# Shaping a minibinder against a winged helix regulator

The surface our binder covers is mostly helical: a stretch of hydrophobic side chains studded with arginines, with loops nearby. It belongs to a winged helix-turn-helix transcriptional regulator from Comamonadaceae.

Here is the target: MDSAPRASRPPAHGKARAASIGAPAPAAPSDAAPPGTPPRVLRRFRQVFTAVRAHFQQVEKQVGIGGAQVWALGVIAEHPGIGVGSLARAMHIHQSTASNLVRGLVERGLVRTERGQADRRTVYLQLQPEGAALLARAPGPHAGVLLQALRDLDPATLARLDADLARLLRQMNVPDDAPASPIG

And here is our starting minibinder, 66 residues in four helices: SWRRLFSREYLERADPDTLALLYDLASPVAAFFGEAREFDREAEEAASRGESSLKRYLASFFERYF

Structure prediction before any mutation:
Amino acid sequence: MDSAPRASRPPAHGKARAASIGAPAPAAPSDAAPPGTPPRVLRRFRQVFTAVRAHFQQVEKQVGIGGAQVWALGVIAEHPGIGVGSLARAMHIHQSTASNLVRGLVERGLVRTERGQADRRTVYLQLQPEGAALLARAPGPHAGVLLQALRDLDPATLARLDADLARLLRQMNVPDDAPASPIG
Amino acid sequence: SWRRLFSREYLERADPDTLALLYDLASPVAAFFGEAREFDREAEEAASRGESSLKRYLASFFERYF
């Protein structure tokens, strides 16, 4: 192990190259900012992102397909016959991305497709027995640890979090999702 | 919507700290789609070419899926 500070590990997310025009260095683990300060809150976001990434990497390691495909299986299991367009909307991704995910699932024998009779462009999705078996052994939560954690929060806490995140987004000049869409 | 965070318009105006946060947010998305290793390699390469290159990479990364 080299004696160089923070450079003794192989290159990874934690590679410390000060002044490098490169990927941002992660915050040092020992940086203990006081509660309620911008650095402490930023550390909270990084902790959330790290946990989400780790979960999806574990899912892929255990079942051989990515978290998006596992989530898609879960949606199809809950809504047999769902169309690819509705799947894409449920997952908040492009329809072309949903089509690609579904193609992978069909190739693996986890899902099958059927064309609609009234609208032959519409493709309906059915879970295969092998897809149900894979879903049963995939590490939960299938929609990801963040969404499940949000679902598990009490309503008052969730409401405060929502309001506080909306305030933060306004400070970032990010438009809030319009309720008139839900539409926006 | 959340997609605006990775729009070219928003990313062009992002300061370095905001860009770092958006990069950190993209990492779990890459893992979600099974692209974590490729993302780490490609994003670091884009960042090494400069901030503008990283911004373009992140925008195209999210356009790929969303």

Every structure and effect we discuss comes from computational prediction, not measurement. At the outset, the binder's second helix lies along target R46, F49, R53 and F56. Each trial mutates the parent sequence, meaning the best design so far.

## Trial 1: F32M/A36P

Against the parent sequence, F32M/A36P is predicted to bind worse. Binder F32 nestles among target F56, G67, A68 and W71; methionine keeps the backbone hydrogen bonds but stops packing against G67. Proline at 36 loses alanine's packing on target Q57 and may strain the third helix. Either could be responsible.

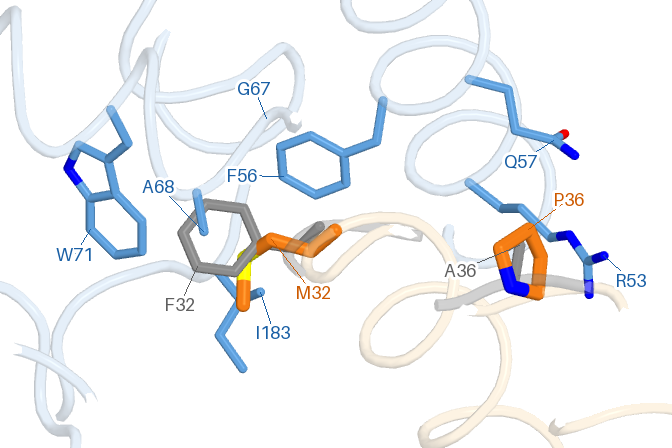
F32M/A36P near target F56, Q57 and W71, with old side chains gray, new ones orange and target residues blue. These views use one predicted model apiece and draw its polar contacts as dashes; some don't hold up in repeat predictions, and the text doesn't count them.

## Trial 2: A20E/F32V

With A20E/F32V introduced, modelled affinity falls. E20 gains a salt bridge to target R46, but the small valine at 32 gives up target G67 and W71 while picking up P182. The binder shifts, losing hydrogen bonds to target H94 and T97. Perhaps the pocket needs a larger side chain.

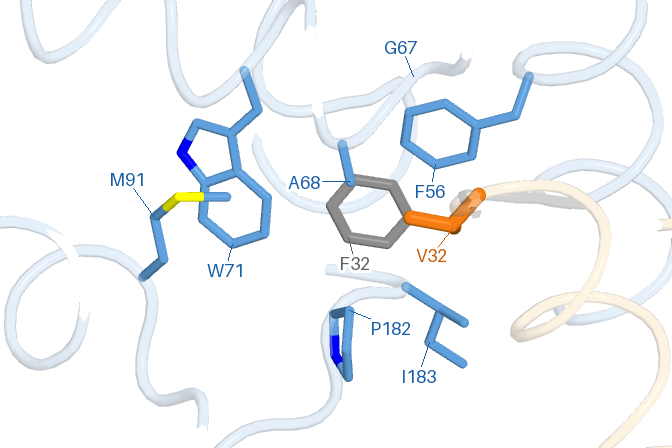
F32V beside target F56, A68, W71 and P182.

## Trial 3: R4P/R64M

Predicted affinity following R4P/R64M turns out lower. Binder residue 4 lets go of target P175, and residue 64 loses its backbone hydrogen bond to target T97. New packing elsewhere, on target P182 and I183, apparently does not compensate.

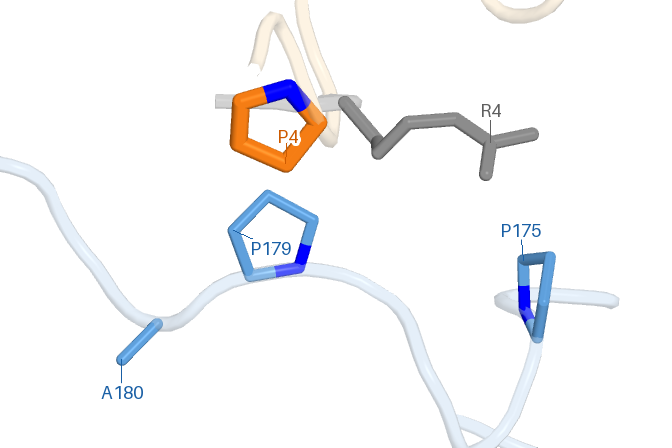
R4P near target P175, P179 and A180.

## Trial 4: S1E/F66D

S1E/F66D is expected to lower affinity sharply. Binder S1 only grazes target P175, while F66 makes a backbone hydrogen bond to target H94. With both ends acidic, no reliable binding arrangement emerges, so we have no new contacts to interpret.

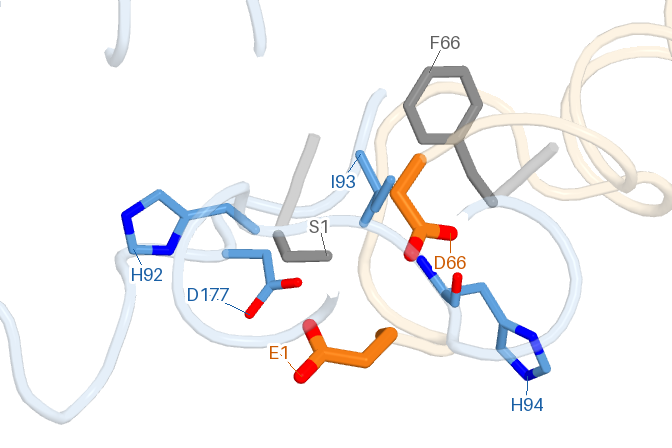
S1E/F66D with target H92, I93, H94 and D177.

## Trial 5: A31R/F33L

Introducing A31R/F33L greatly decreases computed affinity. In the parent sequence, A31 rests on target R53, and F33 on target A68 and T97. The mutant cannot be placed with confidence. Arginine facing arginine could repel, and leucine could underfill the ring's space.

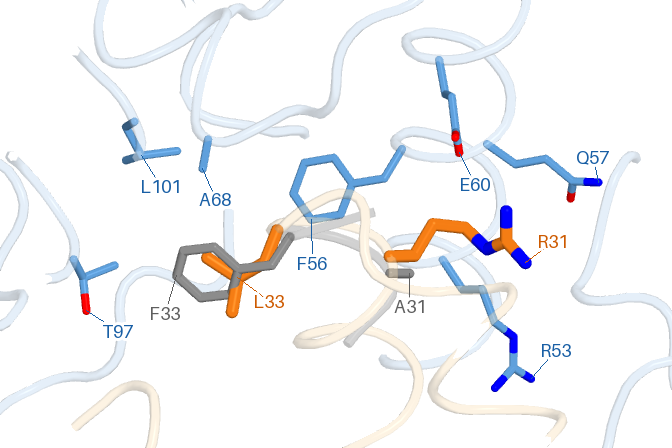
A31R/F33L near target R53, A68 and T97.

## Trial 6: L25M/P28A/E45R

With L25M/P28A/E45R, the parent sequence is outperformed in the prediction. M25 still meets target F49, A28 keeps proline's contacts with target F49, V52 and R53, and residue 45 stays clear of the target. Binder W2, A20 and L21 gain packing on target P179, R46 and F45 respectively, although hydrogen bonds to H94 and T97 go.

Removing a proline may let the second helix settle, but we cannot separate the three mutations. All go into the new parent sequence.

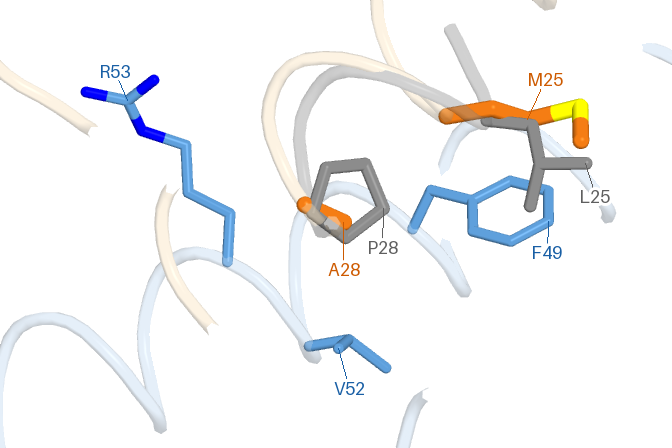
L25M and P28A against target F49, V52 and R53.

## Trial 7: A31Y/A36I/F66L

A31Y/A36I/F66L comes out far worse in the model. Y31 reaches target F56 and hydrogen-bonds to Q57, but I36 and L66 lose their predecessors' packing. The binder moves, pulling A28 off target F49 and V52 and breaking the salt bridge from binder D40 to target R53. Added bulk may be prying the helices apart.

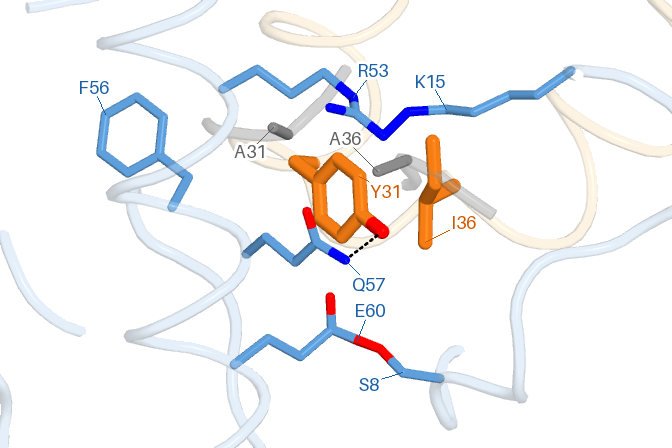
A31Y and A36I near target R53, F56, Q57 and E60.

## Trial 8: Y10F/E44R

With Y10F/E44R, predicted affinity holds about steady. Binder residue 10 has no lasting target contact either way, and arginine at 44 loses only a glancing touch on target S20. Binder F32 slips off target P182 at little apparent cost. We keep the parent sequence.

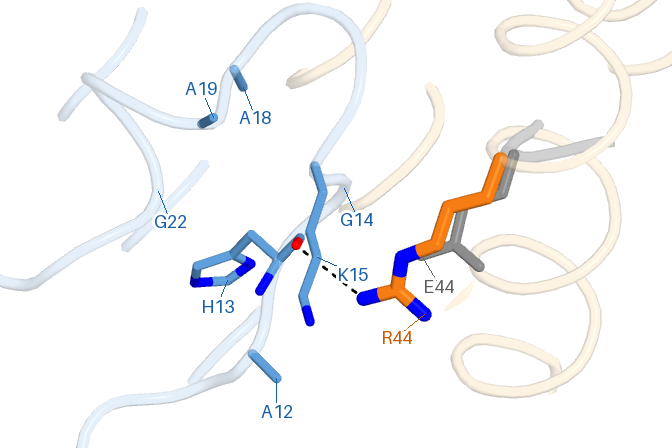
E44R near target K15, A18, A19 and G22.

## Trial 9: D17E/A36M/L54F

Computed affinity after D17E/A36M/L54F is essentially unchanged. E17 packs against target L42, M36 extends beyond target Q57 to R53 and E60, and F54 trades target P24 for A18, I21 and G22. But the binder shifts and loses target P179 and P182. Gains and losses may cancel, and nothing carries forward.

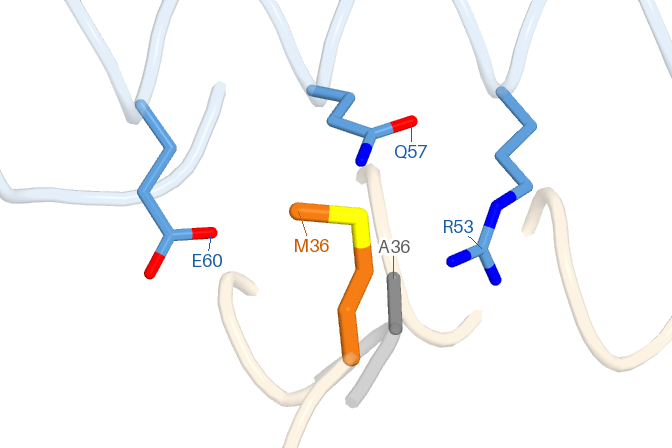
A36M alongside target R53, Q57 and E60.

## Trial 10: W2L/M25Q

W2L/M25Q is expected to weaken binding. Leucine only brushes target P179, where tryptophan packs against it. Q25 still meets target F49, but offers a polar amide to a hydrophobic ring, plausibly a poorer match than methionine.

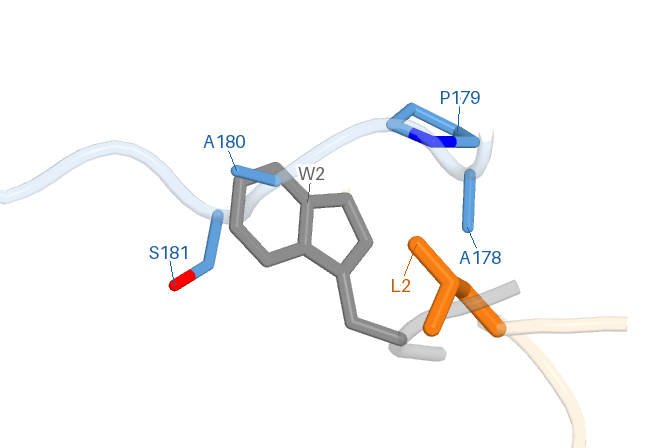
W2L beside target P179 and A180.

## Trial 11: E44Y/F66R

Introducing E44Y/F66R leaves modelled affinity about where it is. Y44 finds no steady partner, and R66 exchanges packing on target S181 and P182 for fleeting contact with H94 and P182. The binder shifts, yet an aromatic ring at 66 seems dispensable here. The parent sequence stays.

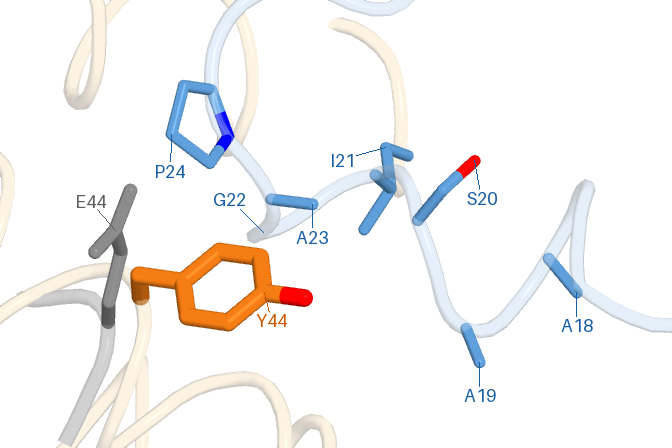
E44Y near target S20, I21 and G22.

## Trial 12: D17E/D24K

Faced with D17E/D24K, the parent sequence remains the better predicted binder. E17 again packs on target L42. K24 replaces a salt bridge to target R46 with contact between like charges; the binder moves, and A20 loses R46 too. Since D17E is tolerated in trial 9, the charge reversal is the likelier cause.

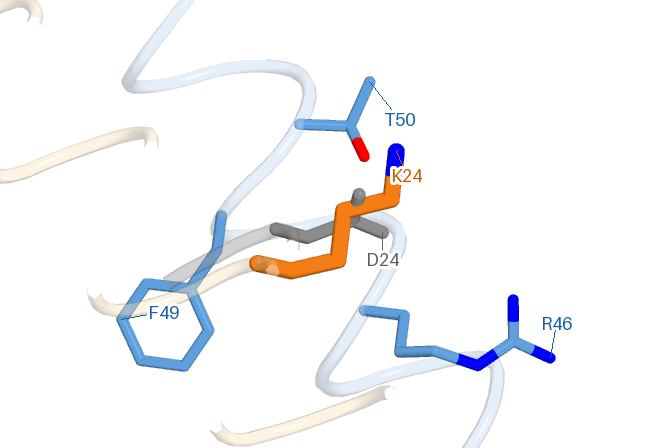
D24K beside target R46, F49 and T50.

## Trial 13: W2L/D40M

W2L/D40M is predicted to be worse than the parent sequence. L2 loses target P179, and uncharged M40 cannot keep aspartate's salt bridge to target R53. Both trials containing W2L decline, but each includes another plausible culprit.

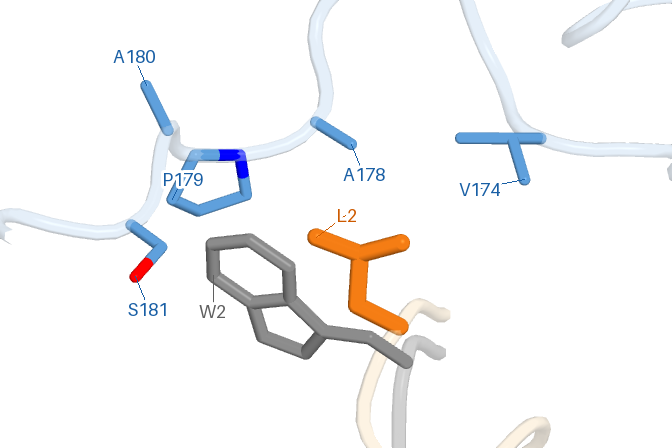
W2L near target A178, P179 and A180.

## Trial 14: Y10F/L11F

With Y10F/L11F, computed affinity rises. Neither position, both in the first helix, steadily touches the target before or after. Elsewhere, binder Y65 gains a backbone hydrogen bond to target G184 and F66 packs on I183, while W2, V29 and F32 each lose a contact with the target's tail.

The effect looks indirect, perhaps through the binder's own packing. Trial 8 hints that L11F matters more, without isolating it. Both mutations enter the parent sequence.

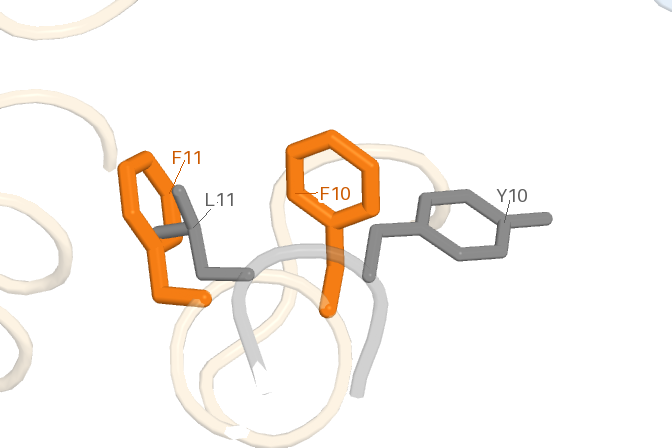
Y10F/L11F, with no target residue close enough to draw.

## Trial 15: A28M/L54W

Modelled affinity following A28M/L54W is lower. M28 keeps target F49 and V52 but loses R53, while W54 gains contact with target P24. Position 28 may have room only for something compact, though tryptophan could also disturb the fourth helix.

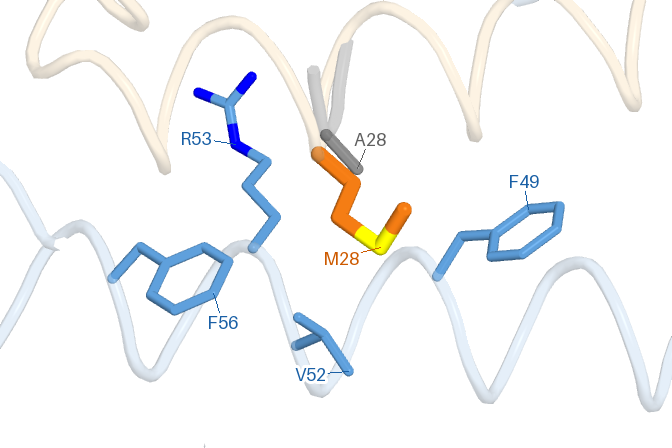
A28M among target F49, V52, R53 and F56.

## Trial 16: L21M/S27Y

L21M/S27Y is expected to reduce affinity. M21 keeps target L42, R46 and F49 but loses F45. Y27 leans on target R53 instead of hydrogen-bonding to it. The binder shifts, and the D40 salt bridge and Y65 hydrogen bond break, suggesting the ring crowds R53.

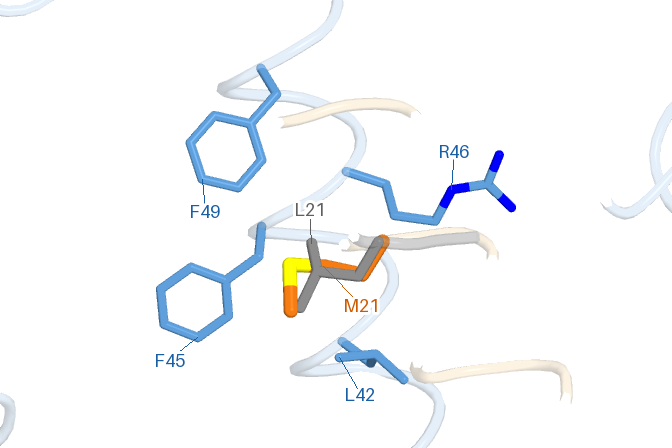
L21M against target L42, F45, R46 and F49.

## Trial 17: S27D/F66V

Introducing S27D/F66V cuts predicted affinity steeply. D27 forms salt bridges with target R17 and R53, while V66 loses target I183 and scarcely reaches S181. The binder also shifts. These contacts do not explain so large a drop, particularly as F66R is tolerated earlier.

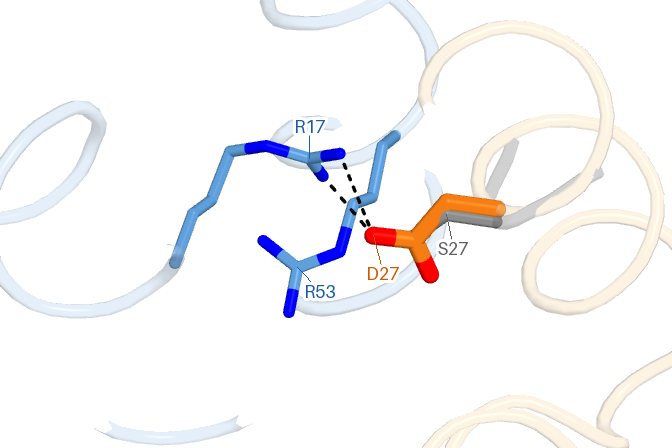
S27D with target R17 and R53.

## What this target wants

Our best design carries L25M/P28A/E45R and Y10F/L11F. Its interface is confidently modelled, and it is predicted to bind far better than the start.

Here is its sequence: SWRRLFSREFFERADPDTLALLYDMASAVAAFFGEAREFDREAERAASRGESSLKRYLASFFERYF

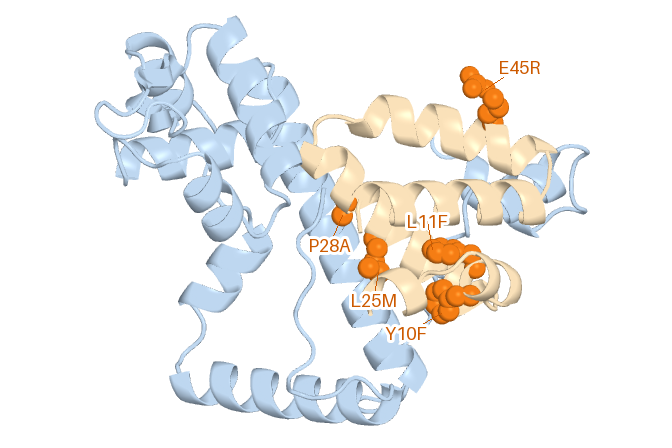
The whole final complex, with the target pale blue, the binder pale orange and side chains that differ from the start as orange spheres.

Because mutations come in groups, our position-by-position lessons are inferences. The predictions favor a hydrophobic face on the binder's second helix: L21 against target L42, F45 and F49, M25 against F49, and compact alanines at 28 and 31 beside R53. They favor aromatic rings at the end of that helix, with F32 against target F56 and W71, and F33 near A68 and T97.

The target's arginines call for well-placed polar partners: binder D24 for R46, and binder D40 with the small S27 for R53. Binder W2, Y65 and F66 meet the target's tail, though those contacts vary, and phenylalanines at 10 and 11 may help from behind the interface.

The predictions discourage bulk at binder positions 27, 28 and 31, smaller side chains at 2, 32 and 33, and positive charge facing the arginines. Above all, they favor preserving the central helix's fit over adding contacts that displace it.